The starting design is an antibody Fv set against the ubiquitin-like domain of the E3 ubiquitin-protein ligase parkin from Drosophila melanogaster.

Target sequence: LSIYVKTNTGKTLTVNLEPQWDIKNVKELVAPQLGLQPDDLKIIFAGKELSDATTIEQCDLGQQSVLHAI

Starting design: VH: EVQLVQSGAEVKKPGESLKISCKGSGYDFIRYNYGWVRQMPGKGLEWMGLIGPIFGGAEYSPSFQGQVTISADKSITTAYLQWSSLKASDTAMYYCARLGGRSAGELDSWGQGTLVTVSS VL: DIVMTQTPLSSPVTLGQPASISCRSSQSLLHSSGNNQLSWLQQRPGQPPRLLIYEASNRASGVPDRFSGSGAGTDFTLKISRVEAEDVGVYYCMQGLNRQWTFGGGTKVEIK

The two are predicted to dock like this:
Amino acid sequence: LSIYVKTNTGKTLTVNLEPQWDIKNVKELVAPQLGLQPDDLKIIFAGKELSDATTIEQCDLGQQSVLHAI
Amino acid sequence: EVQLVQSGAEVKKPGESLKISCKGSGYDFIRYNYGWVRQMPGKGLEWMGLIGPIFGGAEYSPSFQGQVTISADKSITTAYLQWSSLKASDTAMYYCARLGGRSAGELDSWGQGTLVTVSS
Amino acid sequence: DIVMTQTPLSSPVTLGQPASISCRSSQSLLHSSGNNQLSWLQQRPGQPPRLLIYEASNRASGVPDRFSGSGAGTDFTLKISRVEAEDVGVYYCMQGLNRQWTFGGGTKVEIK
Repeated sequence: LSIYVKTNTGKTLTVNLEPQWDIKNVKELVAPQLGLQPDDLKIIFAGKELSDATTIEQCDLGQQSVLHAI
Repeated sequence: EVQLVQSGAEVKKPGESLKISCKGSGYDFIRYNYGWVRQMPGKGLEWMGLIGPIFGGAEYSPSFQGQVTISADKSITTAYLQWSSLKASDTAMYYCARLGGRSAGELDSWGQGTLVTVSS
Repeated sequence: DIVMTQTPLSSPVTLGQPASISCRSSQSLLHSSGNNQLSWLQQRPGQPPRLLIYEASNRASGVPDRFSGSGAGTDFTLKISRVEAEDVGVYYCMQGLNRQWTFGGGTKVEIK
């Protein structure tokens, strides 16, 4: 599953996600690229914060969906 | 077919080190996270912690933080559980399990277990 | 930590009769997706645990339809409609809602 992660600074990352991963794994993937710790990030989809334990399969994401990292 | 194959039973003395393994096969190892579960003789199941082999560090249950080391080597599709100094109270069956990903907490495949006996 | 409480501790059952196992959590297991994040495991004597039920009521692959799960929020039930000899073992509920997994204390099902 290929999706975009868009930051407050205007940076956009392309990431490939597995349905078996969770939002904590997304934070672990993205945070180093931003010079942050995973726990410093919130992941927002469709206006709602996703909890760390939410799996990618539970997020109802499609190809090229946009997640916001704050 | 999906398999998690654990290393064989161990008989150890207090103070010795030990590293047990869990090898995944029949699927793409790095697509999943892996957990370790302890079962003391005649007792229930206890969560020890997890690792995602592509993401790096382990996350431990508070009861096991500092007591064990969880690691993985993705090049040989293997997760590990390790003690630097065993105690008699570490005598137990240890299971690895794969997190299935459909929902939080789904442990959809389990290893056969590794019996660790620690006695004088 | 979310505490999982199972009753009964032991369930001796006559072959062909139903068994019912209760699990109560100290916090709601309802996920924002609308699914209850509770699983049931079976551990036959001398064997590793096996996933039976996920999301409170969905049977895992290869699990016979005599096993059913129900419940929501904090109260969940596993039922075996007609206990067979192969159903002997210990059953555990579990959850991992905060990436910290906890298990019920287990219920031993045995033939009397």

Numbering is sequential along each chain. Binder residues are labelled VH or VL, and unlabelled residues belong to the target. Every structure and binding effect described here is predicted by computation, not measured.

VH Ile54 and VH Phe55 in CDR-H2 rest against target Trp21, and the phenylalanine also covers Asn25, Glu28 and Leu29 on the adjoining helix. In CDR-H1, VH Arg31 forms a salt bridge with Glu18, VH Tyr32 meets Gln20, and VH Asn33 hydrogen-bonds to Asn25. CDR-H3 bonds to Thr55 through the VH Gly101 backbone and sets VH Ala104 against Ala53. VL His31 and VL Gln37 hydrogen-bond to Thr54 and Gln58 respectively, while VL Arg99 pairs with Asp22.

The first variant, VH p.Asn33Glu with VH p.Arg102Lys, ranks far worse than the start, which remains the baseline. It replaces the amide bonded to Asn25 with a carboxylate and shortens a basic side chain that only grazes Thr55, Glu57 and Gln58. A negative charge may suit this rather acidic surface poorly, but no reliable complex is predicted, and the two effects cannot be separated.

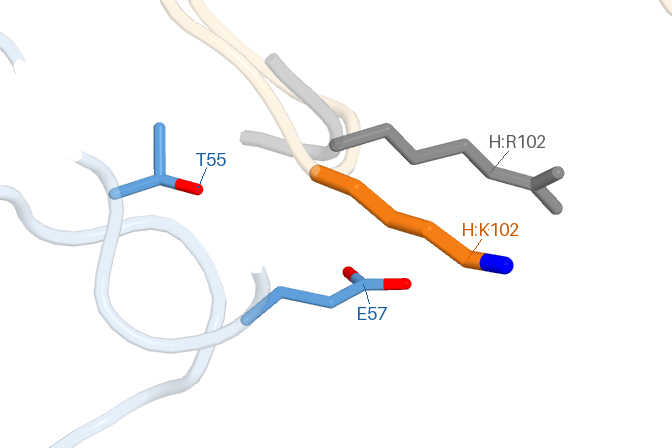
VH p.Arg102Lys is laid onto the earlier pose, with the old side chain in gray, the new one in orange and target Thr55 and Glu57 in blue. Only one of the repeated predictions is pictured each time, with dashes for its possible hydrogen bonds; the description keeps to bonds found in a majority of the models.

VH p.Ile30Thr is predicted to improve binding and becomes the baseline. The isoleucine makes only marginal contact with Trp21, whereas the threonine backbone takes over a hydrogen bond to that residue from VH Arg31. Since the new bond uses the main chain, the smaller, more polar side chain may help by letting CDR-H1 settle differently.

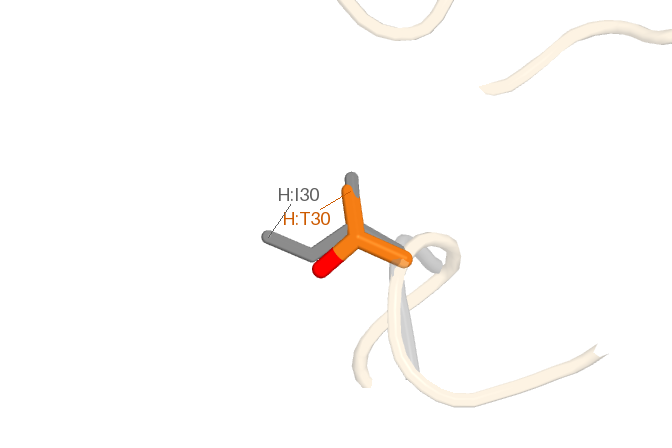
VH p.Ile30Thr is shown with no target residue near enough to draw.

For VH p.Thr30Met with VL p.Gln37Tyr, the predicted effect is strongly negative. In the baseline these positions hydrogen-bond to Trp21 and Gln58 respectively. Both replacements are larger, but the variant cannot be placed on the target with confidence, so contacts do not reveal which is responsible.

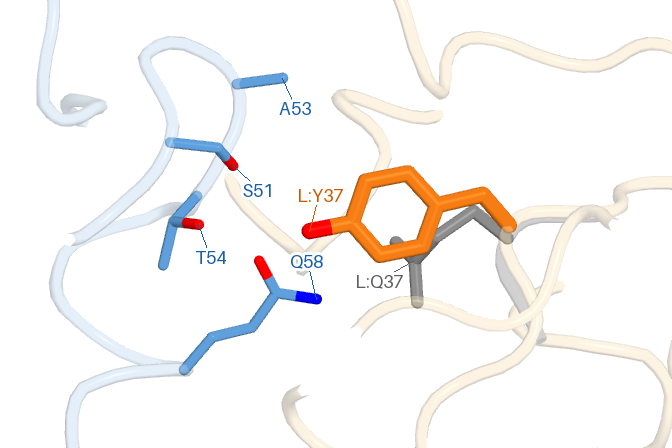
VL p.Gln37Tyr is overlaid on the earlier pose beside target Ser51, Ala53, Thr54 and Gln58.

Combining VH p.Asn33His and VH p.Ile54Asn is predicted to impair binding severely. The histidine keeps the hydrogen bond to Asn25, but VH Asn54 scarcely reaches Trp21, where the isoleucine lies against both Trp21 and Leu29. VH Arg102 gains contacts with Thr55 and Glu57, while the backbone bonds of VH Thr30 and VH Gly101 disappear, as does a baseline salt bridge between VH Glu59 and Lys24. Uncovering the hydrophobic patch plausibly contributes to the decline.

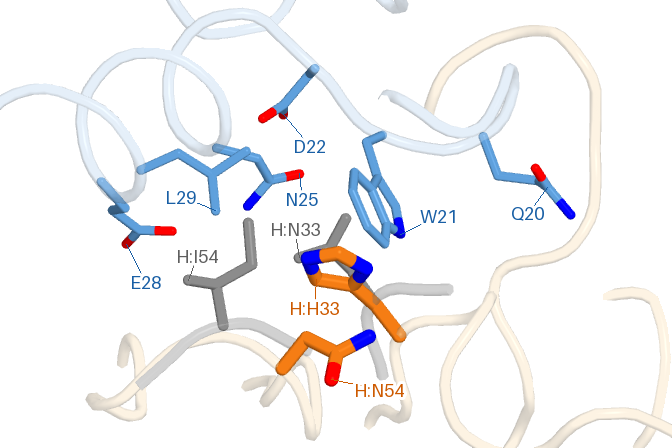
VH p.Asn33His and VH p.Ile54Asn appear with target residues including Trp21, Asn25 and Leu29.

The variant carrying VH p.Ala104Leu and VL p.Gln37Tyr ranks worse than the baseline. The Fv shifts on the target: VH Leu104 leaves Ala53 for Glu28, Pro32 and Pro38, and VL Tyr37 bonds to Asp39 instead of Gln58. The backbone bonds to Trp21 and Thr55 and the salt bridge to Lys24 are lost, and the new contacts apparently do not compensate.

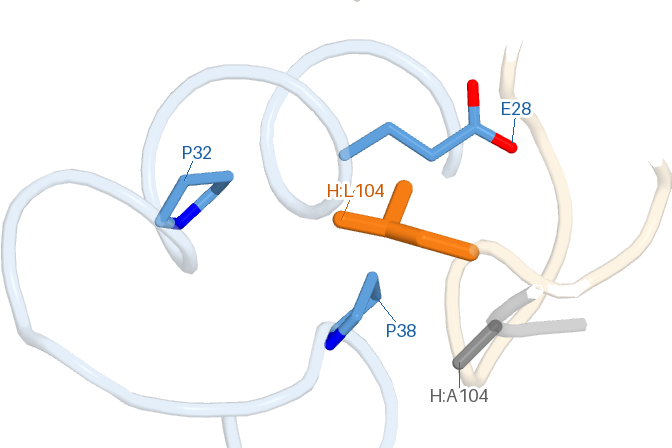
VH p.Ala104Leu is shown near target Glu28, Pro32 and Pro38, with the old binder laid onto the new pose.

VH p.Arg31Met with VH p.Gly100Leu has a large negative predicted effect. Methionine cannot reproduce the arginine's salt bridge with Glu18, and leucine adds bulk at a CDR-H3 glycine that has no consistent target contact. Either the missing charge or an altered loop could matter, but there is no dependable pose from which to judge.

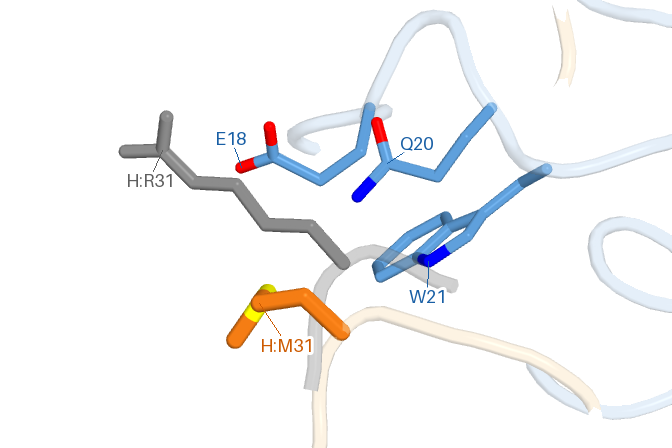
VH p.Arg31Met is drawn with target Glu18, Gln20 and Trp21.

Together, VH p.Gly52Ile, p.Arg102Lys and p.Ala104Tyr rank far worse. In the baseline, the glycine skims Asn25, the arginine is peripheral and the alanine's methyl group meets Ala53. Large side chains at the two small positions may crowd the interface, although the variant's placement is too uncertain to confirm this.

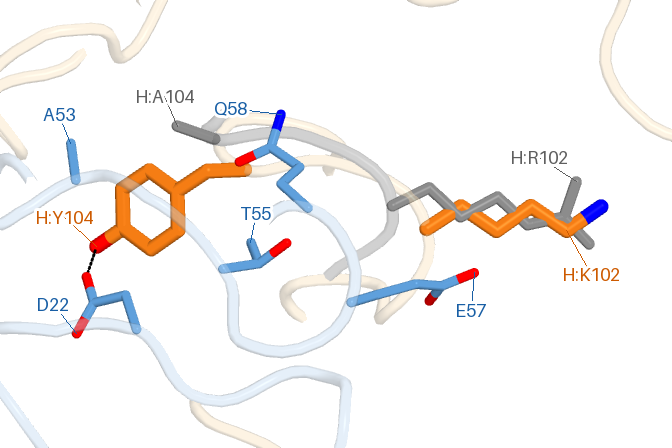
VH p.Ala104Tyr and VH p.Arg102Lys appear with target Asp22, Ala53, Thr55, Glu57 and Gln58.

The predicted effect of VH p.Tyr32Phe, p.Pro53Ile and p.Ala104Asn is negative. VH Phe32 still lies against Gln20, so that contact does not need the hydroxyl. VH Ile53, however, loses the proline's contact with Trp21, and VH Asn104 loses the alanine's contact with Ala53. Backbone hydrogen bonding moves from VH Thr30 and VH Gly101 to VH Arg31 and VH Arg102, suggesting that the loops readjust without making up for the lost packing.

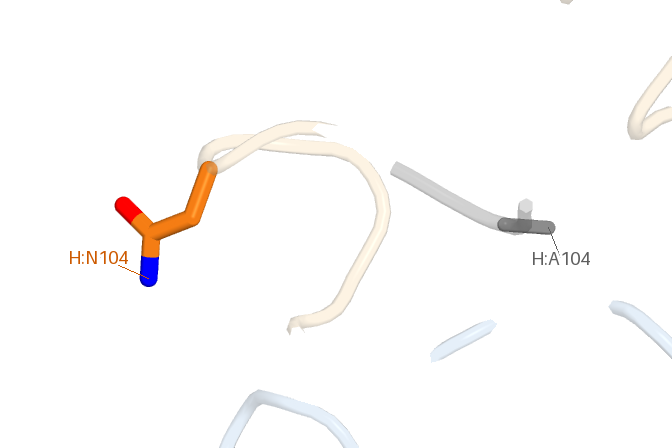
VH p.Ala104Asn is shown with the old binder laid onto the new pose and no target residue within drawing range.

VH p.Ala104Met with VL p.Gly96Phe is predicted to impair binding greatly. Both original residues sit by Ala53, the alanine in direct contact and the glycine only brushing it. No trustworthy pose emerges, so a shortage of room around this target loop is only a possible explanation.

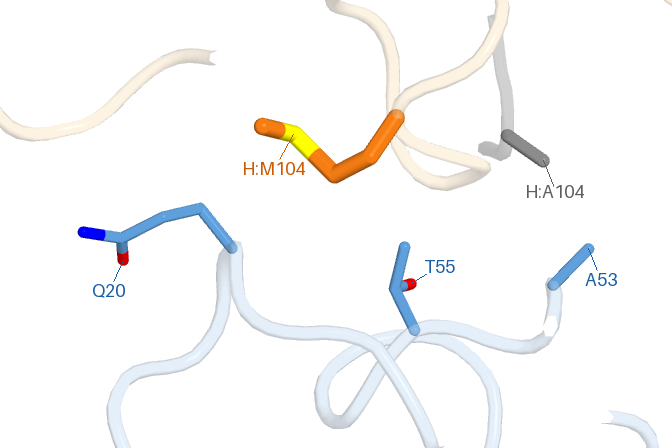
VH p.Ala104Met is drawn with target Gln20, Ala53 and Thr55.

On its own, VL p.Arg99Tyr ranks far worse. The CDR-L3 arginine forms a salt bridge with Asp22 and lies along Lys24, Asp52 and Ala53, whereas the tyrosine variant has no well-defined position on the target. The long, positively charged side chain seems to be worth more than any repulsion from nearby Lys24, and a neutral ring cannot supply the same ion pair.

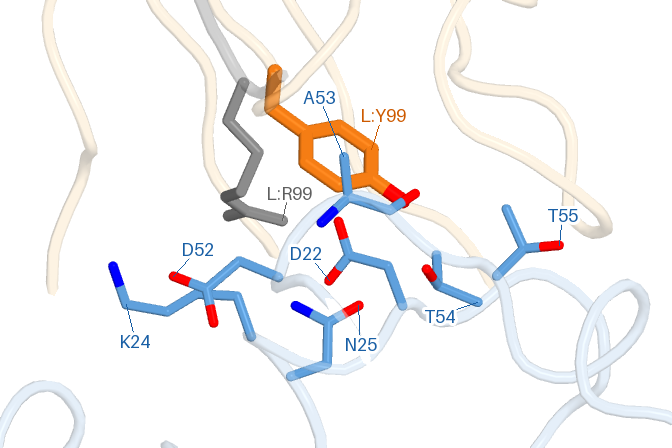
VL p.Arg99Tyr is laid onto the earlier pose among target residues including Asp22, Lys24, Asp52 and Ala53.

With VH p.Arg31Lys, VH p.Ile54Tyr and VL p.Gln37Tyr, the predicted effect is positive, and all three mutations enter the baseline. VH Lys31 preserves the Glu18 salt bridge and adds a backbone bond to Trp21. VH Tyr54 covers Trp21 and Leu29 as the isoleucine does, but with a broader, aromatic surface. VL Tyr37 keeps the hydrogen bond to Gln58 and also leans against it, and VL Glu55 gains a bond to the same residue. No single mutation can be credited, particularly as VL Tyr37 also occurs in two earlier variants that rank below their baseline.

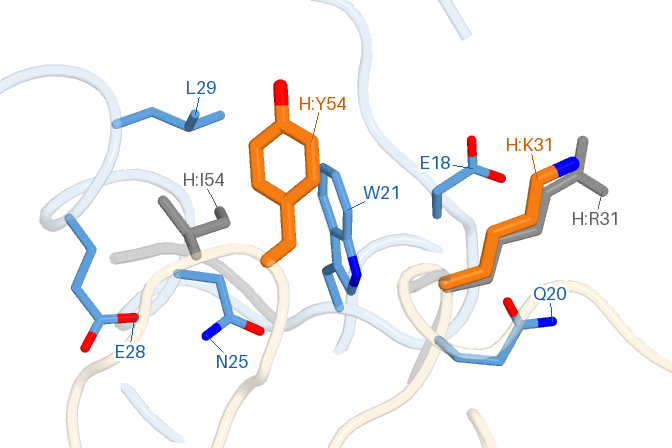
VH p.Arg31Lys and VH p.Ile54Tyr appear with target residues including Glu18, Trp21 and Leu29.

VH p.Gly52Asn with the reversion VL p.Tyr37Gln ranks better, and both mutations are carried forward. Where the glycine has no stable contact, VH Asn52 sits against Asn25 and hydrogen-bonds to it, a natural pairing of amides that can each donate and accept. VL Gln37 retains the bond to Gln58 without the ring's packing, and the bonds from VL Glu55 and the VH Lys31 backbone are lost. Closer engagement of Asn25 is a plausible source of the gain, though it is not tested alone.

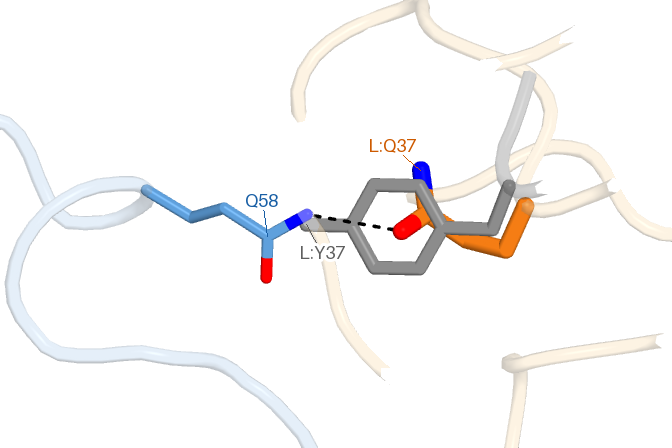
VL p.Tyr37Gln is shown beside target Gln58.

The combination of VH p.Asn52Ser, VH p.Arg102Pro and VL p.Arg99Tyr is predicted to impair binding severely. The serine still bonds to Asn25 but no longer packs against it. The proline, replacing a loosely engaged arginine, contacts Glu57 and takes over the backbone bond to Thr55 from VH Gly101. The tyrosine keeps the contacts with Lys24, Asp52 and Ala53 but reduces the Asp22 salt bridge to a hydrogen bond. Its result as a single mutation makes it a likely contributor.

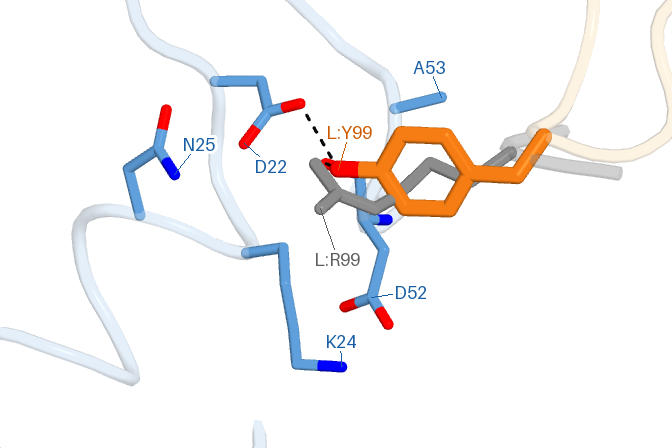
VL p.Arg99Tyr is drawn with target Asp22, Lys24, Asn25, Asp52 and Ala53.

VH p.Ser103Glu ranks worse than the baseline. The serine lightly touches Thr55 and Gln58, while the glutamate gains a backbone bond to Glu57 but brings its own negative charge close to that residue. The VH Gly101 backbone switches from Thr55 to Gln20, and VH Ala104 leaves Ala53. Repulsion between the carboxylates may be what unsettles CDR-H3.

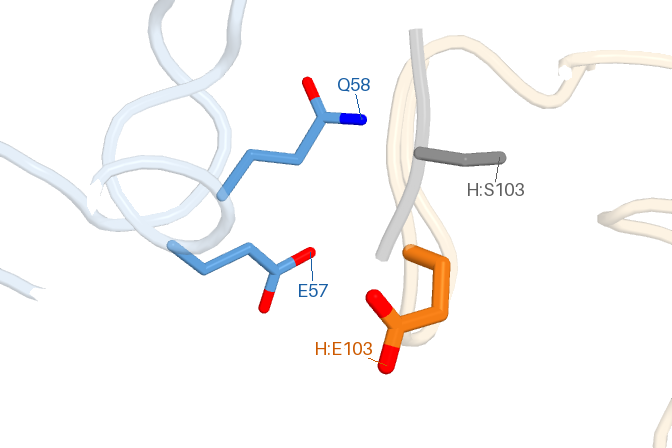
VH p.Ser103Glu is shown with target Glu57 and Gln58.

For VH p.Gly57Lys, p.Ser103Thr and p.Ala104Gly, the predicted effect is strongly negative. VH Lys57 stays at the fringe of Glu28 and VH Thr103 at the fringe of Gln58, much like the residues they replace. VH Gly104 lacks the methyl group that meets Ala53 and may loosen the loop. These modest contact changes do not fully explain so large a decline.

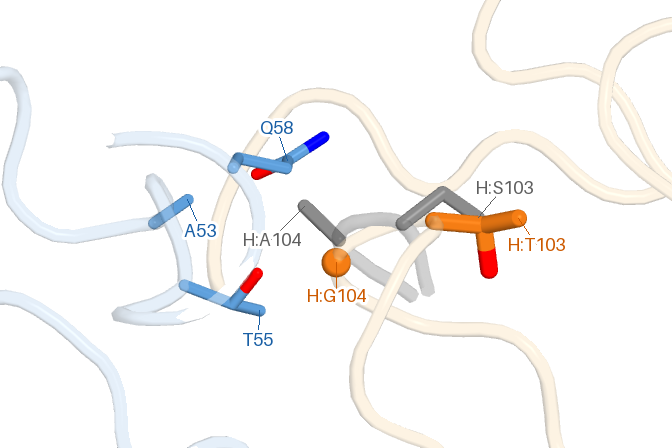
VH p.Ala104Gly and VH p.Ser103Thr appear with target Ala53, Thr55 and Gln58.

A variant with VH p.Gly101Arg, VH p.Ala104Leu and VL p.Arg99Tyr ranks far worse. VH Arg101 keeps the backbone bond to Thr55, reaches Pro19 and Gln20, and forms a salt bridge with Glu57. VH Leu104 spreads beyond Ala53 to Asp22 and Thr55, and CDR-H1 and CDR-L1 gain polar contacts. Against this, VL Tyr99 offers hydrogen bonds to Asp22 and the Asp52 backbone in place of the salt bridge, and VL Gln37 loses Gln58. The added contacts evidently do not compensate, perhaps because of the missing ion pair or strain in CDR-H3.

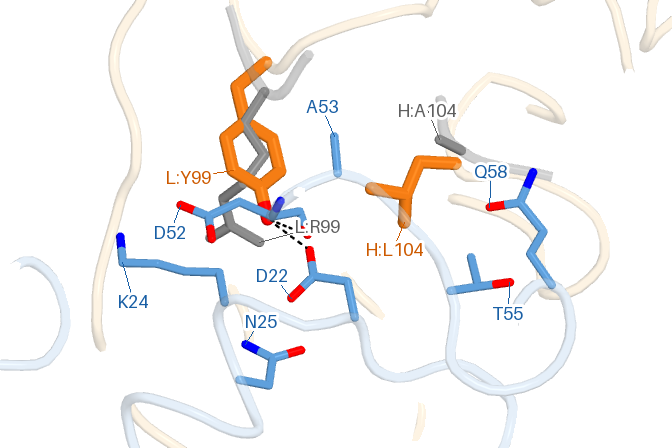
VL p.Arg99Tyr and VH p.Ala104Leu are drawn with target residues including Asp22, Asp52, Ala53 and Thr55.

The best design overall carries VH p.Ile30Thr, p.Arg31Lys, p.Gly52Asn and p.Ile54Tyr, with VL identical to the start. It ranks far better than the starting design, and its interface is predicted with confidence.

Final design: VH: EVQLVQSGAEVKKPGESLKISCKGSGYDFTKYNYGWVRQMPGKGLEWMGLINPYFGGAEYSPSFQGQVTISADKSITTAYLQWSSLKASDTAMYYCARLGGRSAGELDSWGQGTLVTVSS VL: DIVMTQTPLSSPVTLGQPASISCRSSQSLLHSSGNNQLSWLQQRPGQPPRLLIYEASNRASGVPDRFSGSGAGTDFTLKISRVEAEDVGVYYCMQGLNRQWTFGGGTKVEIK

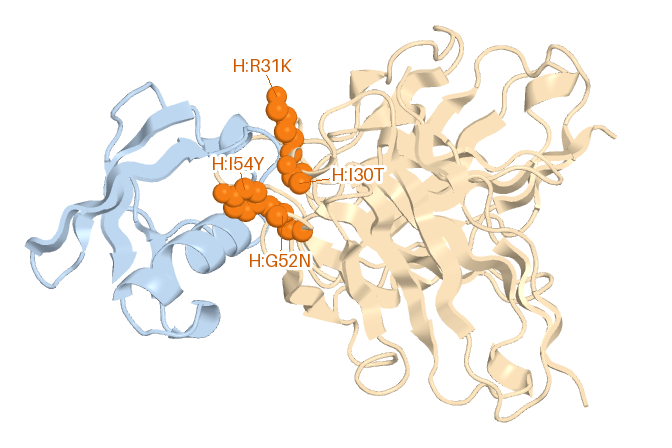
The whole final complex is shown with the target in pale blue, the binder in pale orange and side chains that differ from the start as orange spheres.

The predictions favor a binder that covers Trp21 and the neighbouring helix with hydrophobic or aromatic side chains, here VH Tyr54 and VH Phe55, and meets Asn25 with the neutral amides of VH Asn33 and VH Asn52. In CDR-H1 they favor VH Thr30 over isoleucine, with its backbone bonded to Trp21, and the best design keeps a basic residue, VH Lys31, beside Glu18. Complementary charges pair VL Arg99 with Asp22 and VH Glu59 with Lys24. The stretch from Ala53 to Gln58 is held by small CDR-H3 residues, VH Gly101 and VH Ala104, and by polar VL His31 and VL Gln37.

The clearest changes to avoid, each tested alone, are tyrosine in place of VL Arg99 and glutamate in place of VH Ser103, near Glu57. Every variant that replaces VH Ala104, whether with a larger or a smaller residue, also ranks worse, as do those with VH Glu33 or VH Asn54, but those cautions rest on combined mutations.